# Designing an antibody against an Rpn family nuclease

A phenylalanine is the only aromatic residue in a patch of helices and loops near the C-terminus of this target, an Rpn family recombination-promoting nuclease/putative transposase from Oscillatoriales. The binder is an antibody Fv. All structures and binding effects here are computed and would need testing in the laboratory.

Target, possibly one domain of the protein: MAANERGHYAIEPLGVELGLWRGSYQNQTQLWLRWWDSQGNLLLTGREQTEIERARTERERQRADIAEQKLEAEARKRVDAIGRLFAKGLDAEEVAEILGMTVEEVRQYAP

Starting antibody: VH: QVQLQESGPGLVAPSQSLSITCTVSGFSLTDYAVNWVRQPPGKGLEWLGMIKADGKASYNSALKSRLSISKDNSKSQVFLKMNSLHTDDTARYYCARLSERGLDYWGQGTTLTVSS VL: DIVLTQSPASLSASVGETVTITCRASGNIYKNLAWYQQKQGKSPQLLVYYARRLVDGVPSRFSGSGSGTQYSLKINSLQPDDFGSYYCQHLYGSPWTFGGGTKLEIK

Modelled complex:
């Protein structure tokens, strides 16, 4: 059985190839014999797929945390701006006009 | 430290004019409105008016024809003028700073007696 | 103009009692109500803002409540230092009128 251009051994009835992969498995970095699809892509183990999904989930959690922090910062800025305008002697209607808000929004965020 | 202090004439005859000065420190008159409030002896608080941060004033509607409130931002002073005094104008006069919380700092007040 | 009707006008109570003072507005003021304490011979001091929020340093035995046109100040377990006059004020819009006051006296 001869290797193909990738240096892999095709098993055509199964649509897979056997080939060497340099990588880490069980805390050992070495050449391992691994399965590849007929396109030459490495077939991932269940453990490897789980790690990819875990990393993706963690990135989405981090993005959600950042978005939440940004919303909280924007809310604090709004409350502070309303308070400064009230201290200047403005009423809720005047504050709403200046900030481009409804009167109800100003009253909801009033200090 | 935020402080307000009123100073005025103490005793004035009827039909004359009152001028009271509020001197402030620890804050800018361009950031905060200042209110005038009076209290006749043994009676409650009566709002007279305020000077807004932008220099516009508003007044108690019953007293508006006799009141003028102004300020000098560079001197940190707010001025209350009242014309055509009556004995009913006898009171302690306060200035107080407006904040988002209400009138958070008050002067000690100055007593005006209108007596012939 | 919004009129504030404060009741009672005077109240006698003993140390340790709980009292409630009410303030009724002639129109909706949307919790824009402050409470002030004035001790004999002194300037008023802000106690409560936005109907229920205590100024820093005010004892927790004070509590404000209400919405719309009905507001109250409650003082639990009265202390000697609590006697004096109490005023509500609305900050809904000019004019910034006060209630008539409540004089709280020792029984």
């Amino acid at each position: 059985m001869a290797a193909n251009e990738r240096g892999h051994y095709a098993i055509e009835p199964l649509g897979v190839e056997l080939g060497l992969w340099r990588g880490s498995y069980q805390n050992q970095t070495q050449l391992w014999l691994r399965w590849w699809d007929s396109q030459g892509n490495l077939l991932l183990t269940g453990r490897e797929q789980t790690e990819i999904e875990r990393a993706r989930t963690e990135r989405e959690r981090q993005r959600a945390d950042i978005a939440e922090q940004k919303l909280e910062a924007e809310a604090r800025k709004r409350v502070d701006a309303i308070g400064r305008l009230f201290a200047k002697g403005l009423d809720a209607e005047e504050v709403a006009e200046i900030l481009g808000m409804t009167v109800e929004e100003v009253r909801q965020y009033a200090p | 430290q935020v402080q307000l202090q009123e100073s005025g004439p103490g005793l004035v005859a009827p039909s004359q004019s009152l001028s009271i000065t509020c001197t402030v420190s620890g804050f800018s008159l361009t950031d905060y409105a200042v209110n005038w409030v009076r209290q006749p002896p043994g009676k409650g608080l009566e709002w007279l008016g305020m000077i807004k941060a932008d220099g516009k004033a508003s007044y108690n509607s019953a007293l508006k024809s006799r009141l003028s409130i102004s300020k000098d931002n560079s001197k940190s002073q707010v001025f209350l003028k009242m014309n055509s005094l009556h004995t009913d104008d006898t009171a302690r006069y306060y200035c107080a700073r407006l904040s988002e919380r209400g009138l958070d700092y008050w002067g000690q007040g100055t007593t005006l007696t209108v007596s012939s | 103009d919004i009129v504030l009707t404060q009741s009672p006008a005077s109240l006698s109570a003993s140390v340790g009692e709980t009292v409630t003072i009410t303030c009724r507005a002639s129109g909706n003021i949307y919790k824009n109500l402050a409470w002030y304490q004035q001790k004999q011979g002194k300037s008023p001091q802000l106690l409560v803002y936005y109907a229920r929020r205590l100024v820093d340093g005010v004892p927790s035995r004070f509590s404000g409540s209400g919405s719309g046109t009905q507001y109250s100040l409650k003082i639990n377990s009265l202390q000697p230092d609590d006697f004096g006059s109490y005023y509500c004020q609305h900050l809904y819009g000019s004019p910034w009128t006060f209630g008539g006051g409540t004089k709280l006296e020792i029984k």

HC and LC mark the antibody's heavy and light chains, each numbered sequentially. Initially, HC Thr30, Ala33 and Ala53 use their backbones to hydrogen-bond with target Ala87 and Lys88, while LC Tyr30, Tyr50 and Tyr92 gather around target Arg107. This design is the current lead until a variant improves on it.

## Variant 1

Q: What does HC Ala33→Val / LC Arg53→His do?

A: The variant is predicted to bind much more weakly and is dropped. HC Ala33 shares a backbone hydrogen bond with target Ala87, and LC Arg53 grazes target Pro111. No reliable complex emerges after substitution. Branched valine may crowd the close backbone pairing, though histidine could contribute.

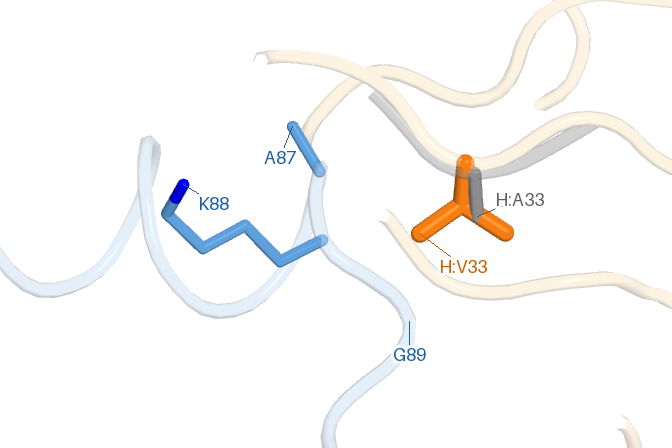
HC Ala33→Val overlaid on the earlier pose, with the old side chain gray, the new orange, and target Ala87, Lys88 and Gly89 blue. The close-ups each come from a single predicted structure, whose polar contacts are dashed; the text goes by what most predictions agree on, which may be fewer bonds.

## Variant 2

Q: How does HC Leu98→Phe / HC Glu100→Gly fare?

A: Predicted binding is about the same, so the current lead stays. Phenylalanine settles against target Phe86 and Ala87, but glycine gives up packing against target Gly83 and Pro111. Elsewhere, HC Asp31 gains a salt bridge to target Lys88 while HC Lys52 loses one to target Glu94. Gains and losses may cancel.

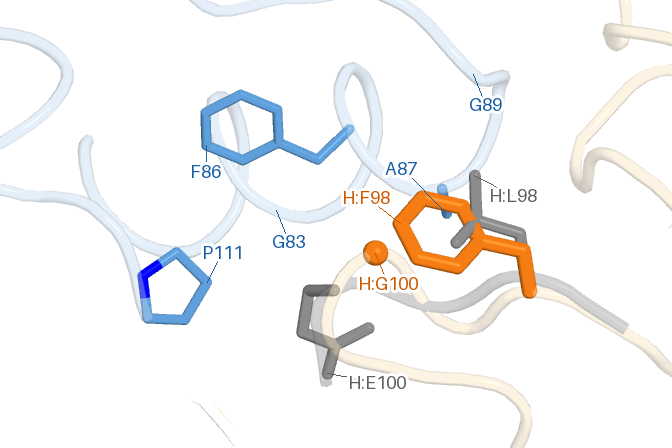
HC Leu98→Phe / HC Glu100→Gly beside target Gly83, Phe86, Ala87 and Pro111.

## Variant 3

Q: What follows from LC Tyr92→Gln / LC Gly93→Lys?

A: This variant is predicted to bind more tightly and becomes the current lead. The contacts do not explain why: glutamine forfeits tyrosine's hydrogen bond and packing with target Arg107, and LC Tyr50 loses its bond to that residue's backbone. Lysine, like glycine, only brushes target Asp91, although its positive charge may suit this acidic neighborhood.

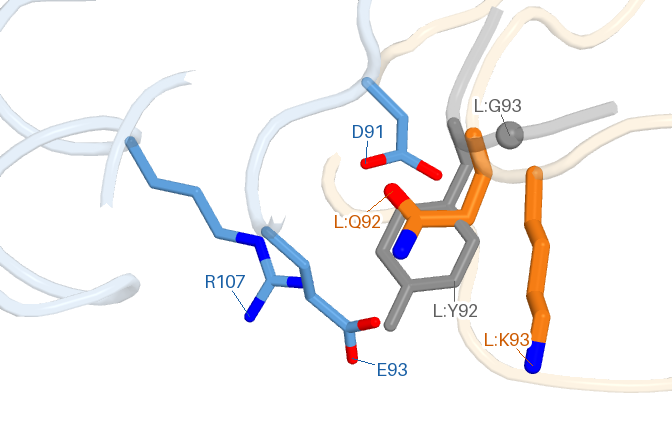
LC Tyr92→Gln / LC Gly93→Lys near target Asp91, Glu93 and Arg107.

## Variant 4

Q: What about LC Tyr30→Asn / LC Gln92→Pro?

A: Weaker binding is predicted, and neither substitution is kept. Proline picks up contact with target Phe86, but asparagine scarcely reaches target Arg107, where tyrosine rested. Losing that ring or stiffening the loop with proline may outweigh the gain.

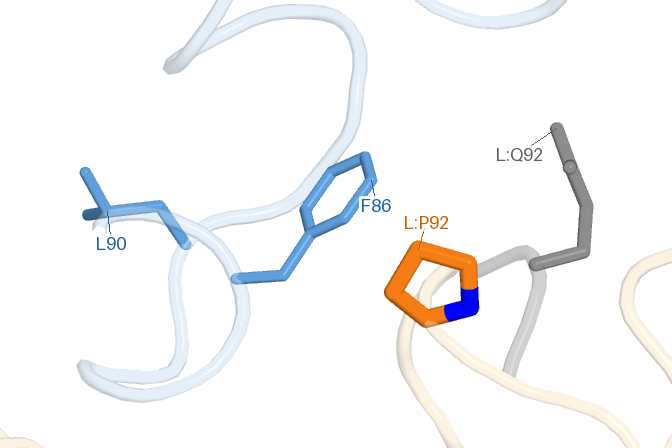
LC Gln92→Pro near target Phe86 and Leu90, with the old binder overlaid on the new pose.

## Variant 5

Q: How does HC Leu103→Phe / LC Arg53→Phe compare?

A: It is predicted to bind about as tightly as the current lead, which stands. Neither residue at HC 103 touches the target consistently. At LC 53, a hydrogen bond to the backbone of target Pro111 gives way to packing against that proline, apparently an even trade.

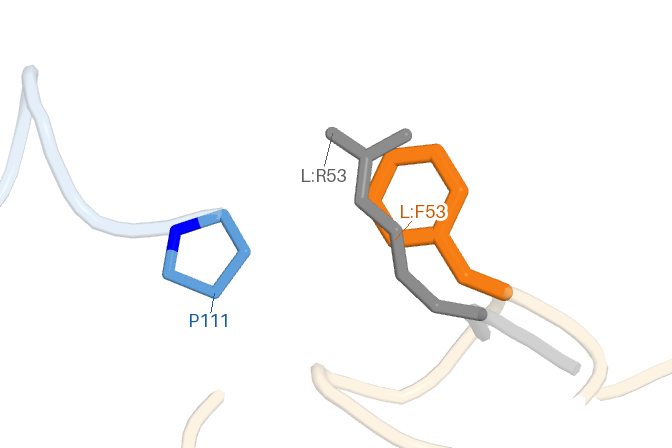
LC Arg53→Phe beside target Pro111.

## Variant 6

Q: What happens with HC Asp31→Glu / LC Tyr50→Phe?

A: Computed binding is essentially unchanged, and the pair is left behind. The longer acid still only skims target Arg84, Ala87 and Lys88. Phenylalanine keeps contact with target Pro111 but not Ala110, suggesting that the tyrosine hydroxyl adds little in this lead.

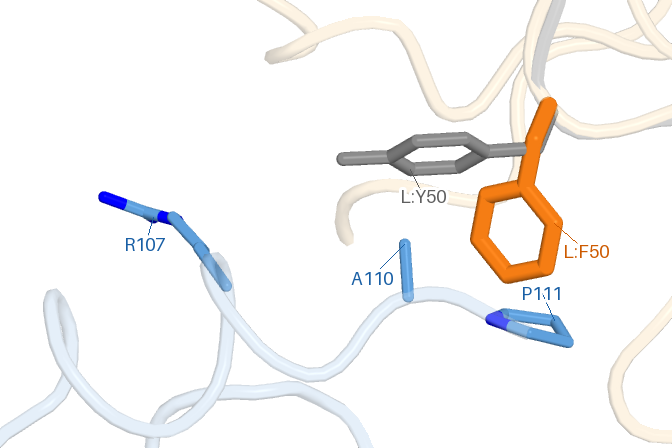
LC Tyr50→Phe with target Arg107, Ala110 and Pro111.

## Variant 7

Q: What is the effect of LC Tyr30→Glu / LC Arg53→Tyr?

A: The antibody is predicted to bind more weakly, so both are discarded. Glutamate loses the packing against target Arg107 and lies near target Glu104, where like charges probably repel. LC Tyr53 lacks arginine's hydrogen bond to target Pro111. New contacts, including a backbone bond between LC Gln92 and target Ala92, apparently cannot compensate.

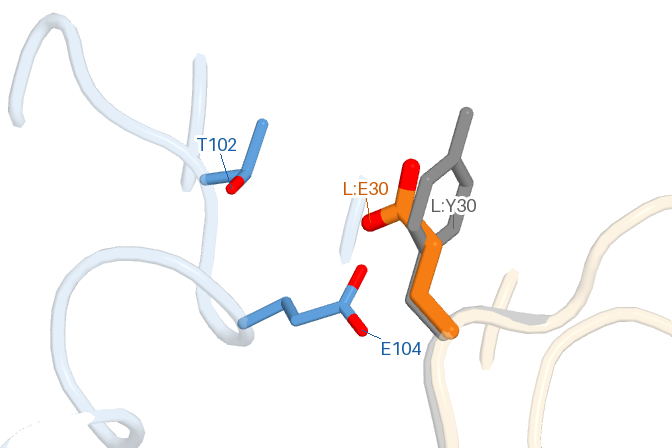
LC Tyr30→Glu near target Thr102 and Glu104, with the old binder overlaid on the new pose.

## Variant 8

Q: How does HC Glu100→His / LC Arg53→Phe perform?

A: It is predicted to bind more weakly and is set aside. Histidine keeps contact with target Gly83 and adds Pro111, while phenylalanine again replaces a hydrogen bond with packing. Variant 5 tolerates that phenylalanine, so suspicion falls on histidine, though its contacts reveal no fault.

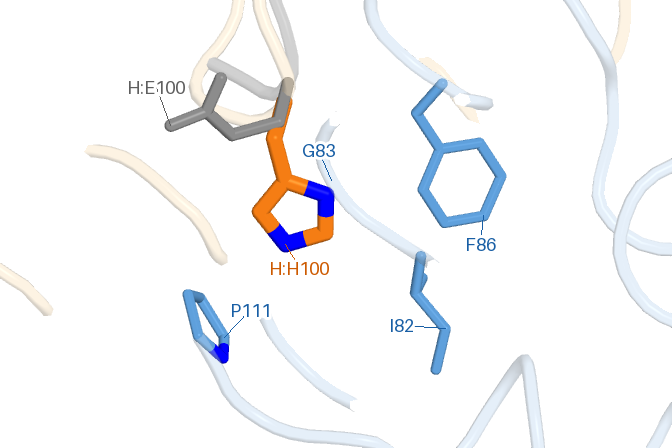
HC Glu100→His among target Ile82, Gly83, Phe86 and Pro111.

## Variant 9

Q: What comes of HC Tyr32→Arg / LC Tyr30→Pro?

A: The prediction is weaker binding, leaving the current lead in place. Arginine still rests against target Ala87, and proline against target Arg107. These preserved contacts offer no explanation, although broad aromatic rings may cover both spots better.

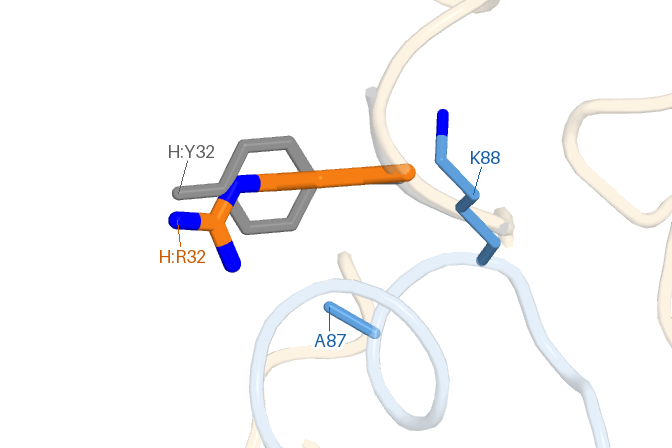
HC Tyr32→Arg beside target Ala87 and Lys88.

## Variant 10

Q: What does HC Tyr32→Phe / HC Leu98→Tyr do?

A: Much weaker binding is predicted, and the pair is rejected. Both original residues lie against target Ala87, and the variant cannot be placed reliably. Since variant 2 tolerates phenylalanine at HC 98, the extra hydroxyl may fit poorly, but removing the hydroxyl at HC 32 could also matter.

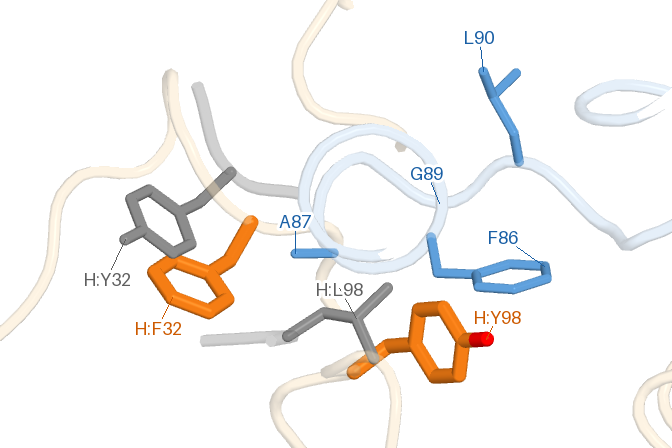
HC Tyr32→Phe / HC Leu98→Tyr near target Phe86, Ala87, Gly89 and Leu90.

## Variant 11

Q: How does LC Tyr30→Asn / LC Gln92→Tyr fare?

A: This pair is predicted to bind more weakly and is not kept. Restored LC Tyr92 regains its hydrogen bond and packing with target Arg107, while asparagine again makes only glancing contact there. Together with variant 4, this suggests that LC Tyr30 is the more valuable ring.

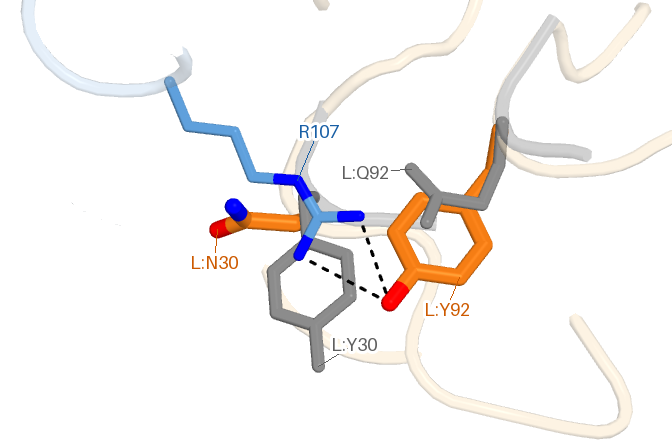
LC Tyr30→Asn / LC Gln92→Tyr around target Arg107.

## Variant 12

Q: What about HC Ala53→Val / LC Tyr30→Trp?

A: The variant is predicted to bind far more weakly and is abandoned. It yields no dependable pose. HC Ala53 nestles against target Lys88 with their backbones hydrogen-bonded, so valine may lack room. Tryptophan could also be too bulky beside target Arg107.

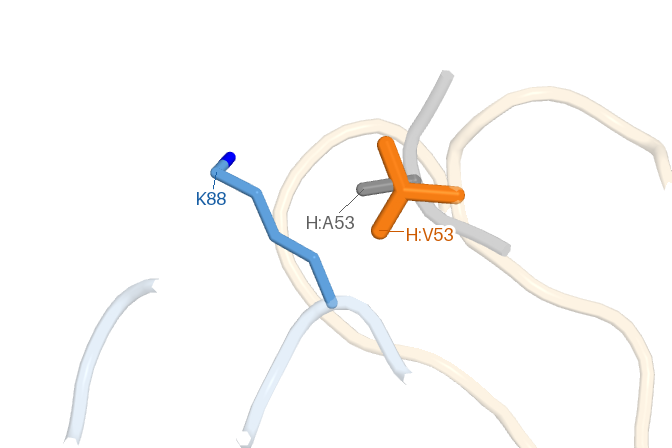
HC Ala53→Val beside target Lys88.

## Variant 13

Q: What follows from HC Lys52→Thr / LC Tyr30→Gly?

A: Modelled binding weakens, so the current lead holds. Threonine still meets target Gly89 but cannot form lysine's salt bridge to target Glu94. Glycine has no side chain to lay against target Arg107. Either loss could be responsible.

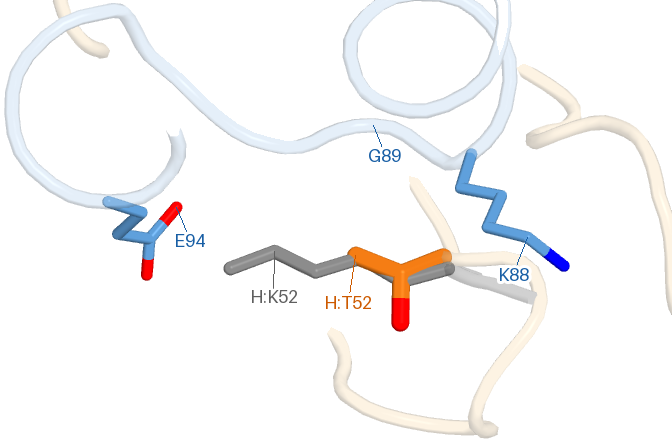
HC Lys52→Thr with target Lys88, Gly89 and Glu94.

## Variant 14

Q: What happens with HC Glu100→Tyr / LC Asn32→Phe?

A: Predicted to bind more tightly, this variant becomes the current lead. Tyrosine keeps glutamate's contact with target Gly83 and extends to Phe86 and Pro111. Where asparagine had no lasting contact, phenylalanine fits against target Phe86, Ala92, Arg107 and Ala110. LC Tyr50 and Arg53 also gain hydrogen bonds to the target backbone. The rings probably bury nonpolar surface, but neither can be credited alone.

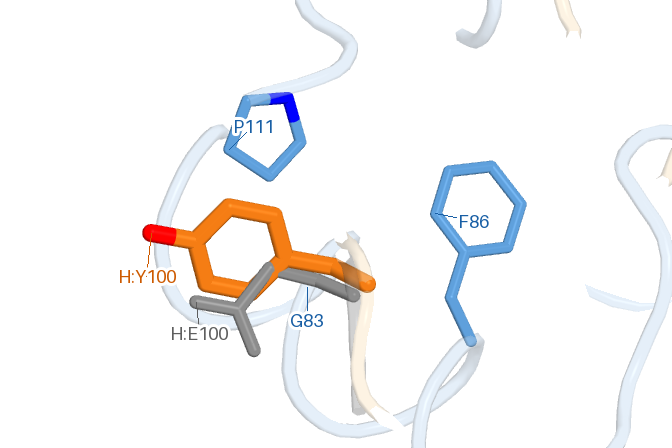
HC Glu100→Tyr near target Gly83, Phe86 and Pro111.

## Variant 15

Q: How does HC Lys52→Trp / LC Phe32→Met compare?

A: It is predicted to bind much more weakly and is dropped. No trustworthy complex emerges. Tryptophan may crowd target Gly89, where lysine rested, while flexible methionine may poorly replace the flat ring between target Phe86 and Arg107.

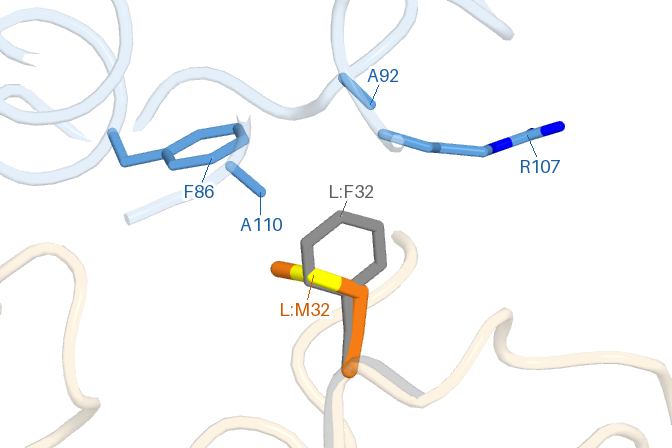
LC Phe32→Met overlaid on the earlier pose, with target Phe86, Ala92, Arg107 and Ala110.

## Variant 16

Q: What is the effect of HC Tyr32→Arg / LC Tyr30→Leu?

A: Binding is expected to weaken, and the current lead remains. Arginine preserves contact with target Ala87, but leucine meets target Val103 instead of Arg107. LC Lys31 now lies against target Arg107, a possibly repulsive pairing, and LC Tyr50 loses its hydrogen bond there.

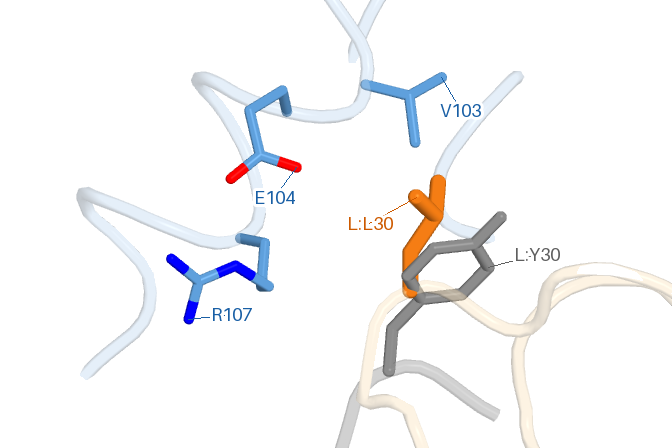
LC Tyr30→Leu near target Val103, Glu104 and Arg107.

## What this target wants

The best design is variant 14, carrying HC Glu100→Tyr / LC Asn32→Phe / LC Tyr92→Gln / LC Gly93→Lys. It is predicted to bind much more tightly than the starting antibody, with moderate confidence in its interface.

Final antibody: VH: QVQLQESGPGLVAPSQSLSITCTVSGFSLTDYAVNWVRQPPGKGLEWLGMIKADGKASYNSALKSRLSISKDNSKSQVFLKMNSLHTDDTARYYCARLSYRGLDYWGQGTTLTVSS VL: DIVLTQSPASLSASVGETVTITCRASGNIYKFLAWYQQKQGKSPQLLVYYARRLVDGVPSRFSGSGSGTQYSLKINSLQPDDFGSYYCQHLQKSPWTFGGGTKLEIK

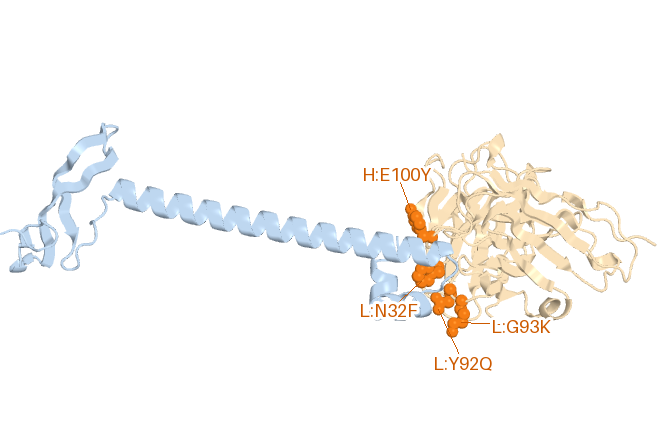
The final complex, with the target pale blue, the antibody pale orange and the substituted side chains as orange spheres.

The predictions favor tyrosine at HC 100 together with phenylalanine at LC 32, both against target Phe86, and tyrosine at LC 30 against target Arg107. They also favor LC Gln92 with Lys93, the lysine forming a salt bridge to target Glu93 in the final model. Along target Ala87 to Gly89, they favor keeping small alanines at HC 33 and 53, where backbones pair, alongside HC Tyr32 and Lys52.

Because substitutions come in pairs, single-position lessons remain inferences. The predictions discourage added bulk at HC 33, 52 and 53, replacing LC Tyr30 or HC Tyr32, and placing like charges beside target Glu104 or Arg107.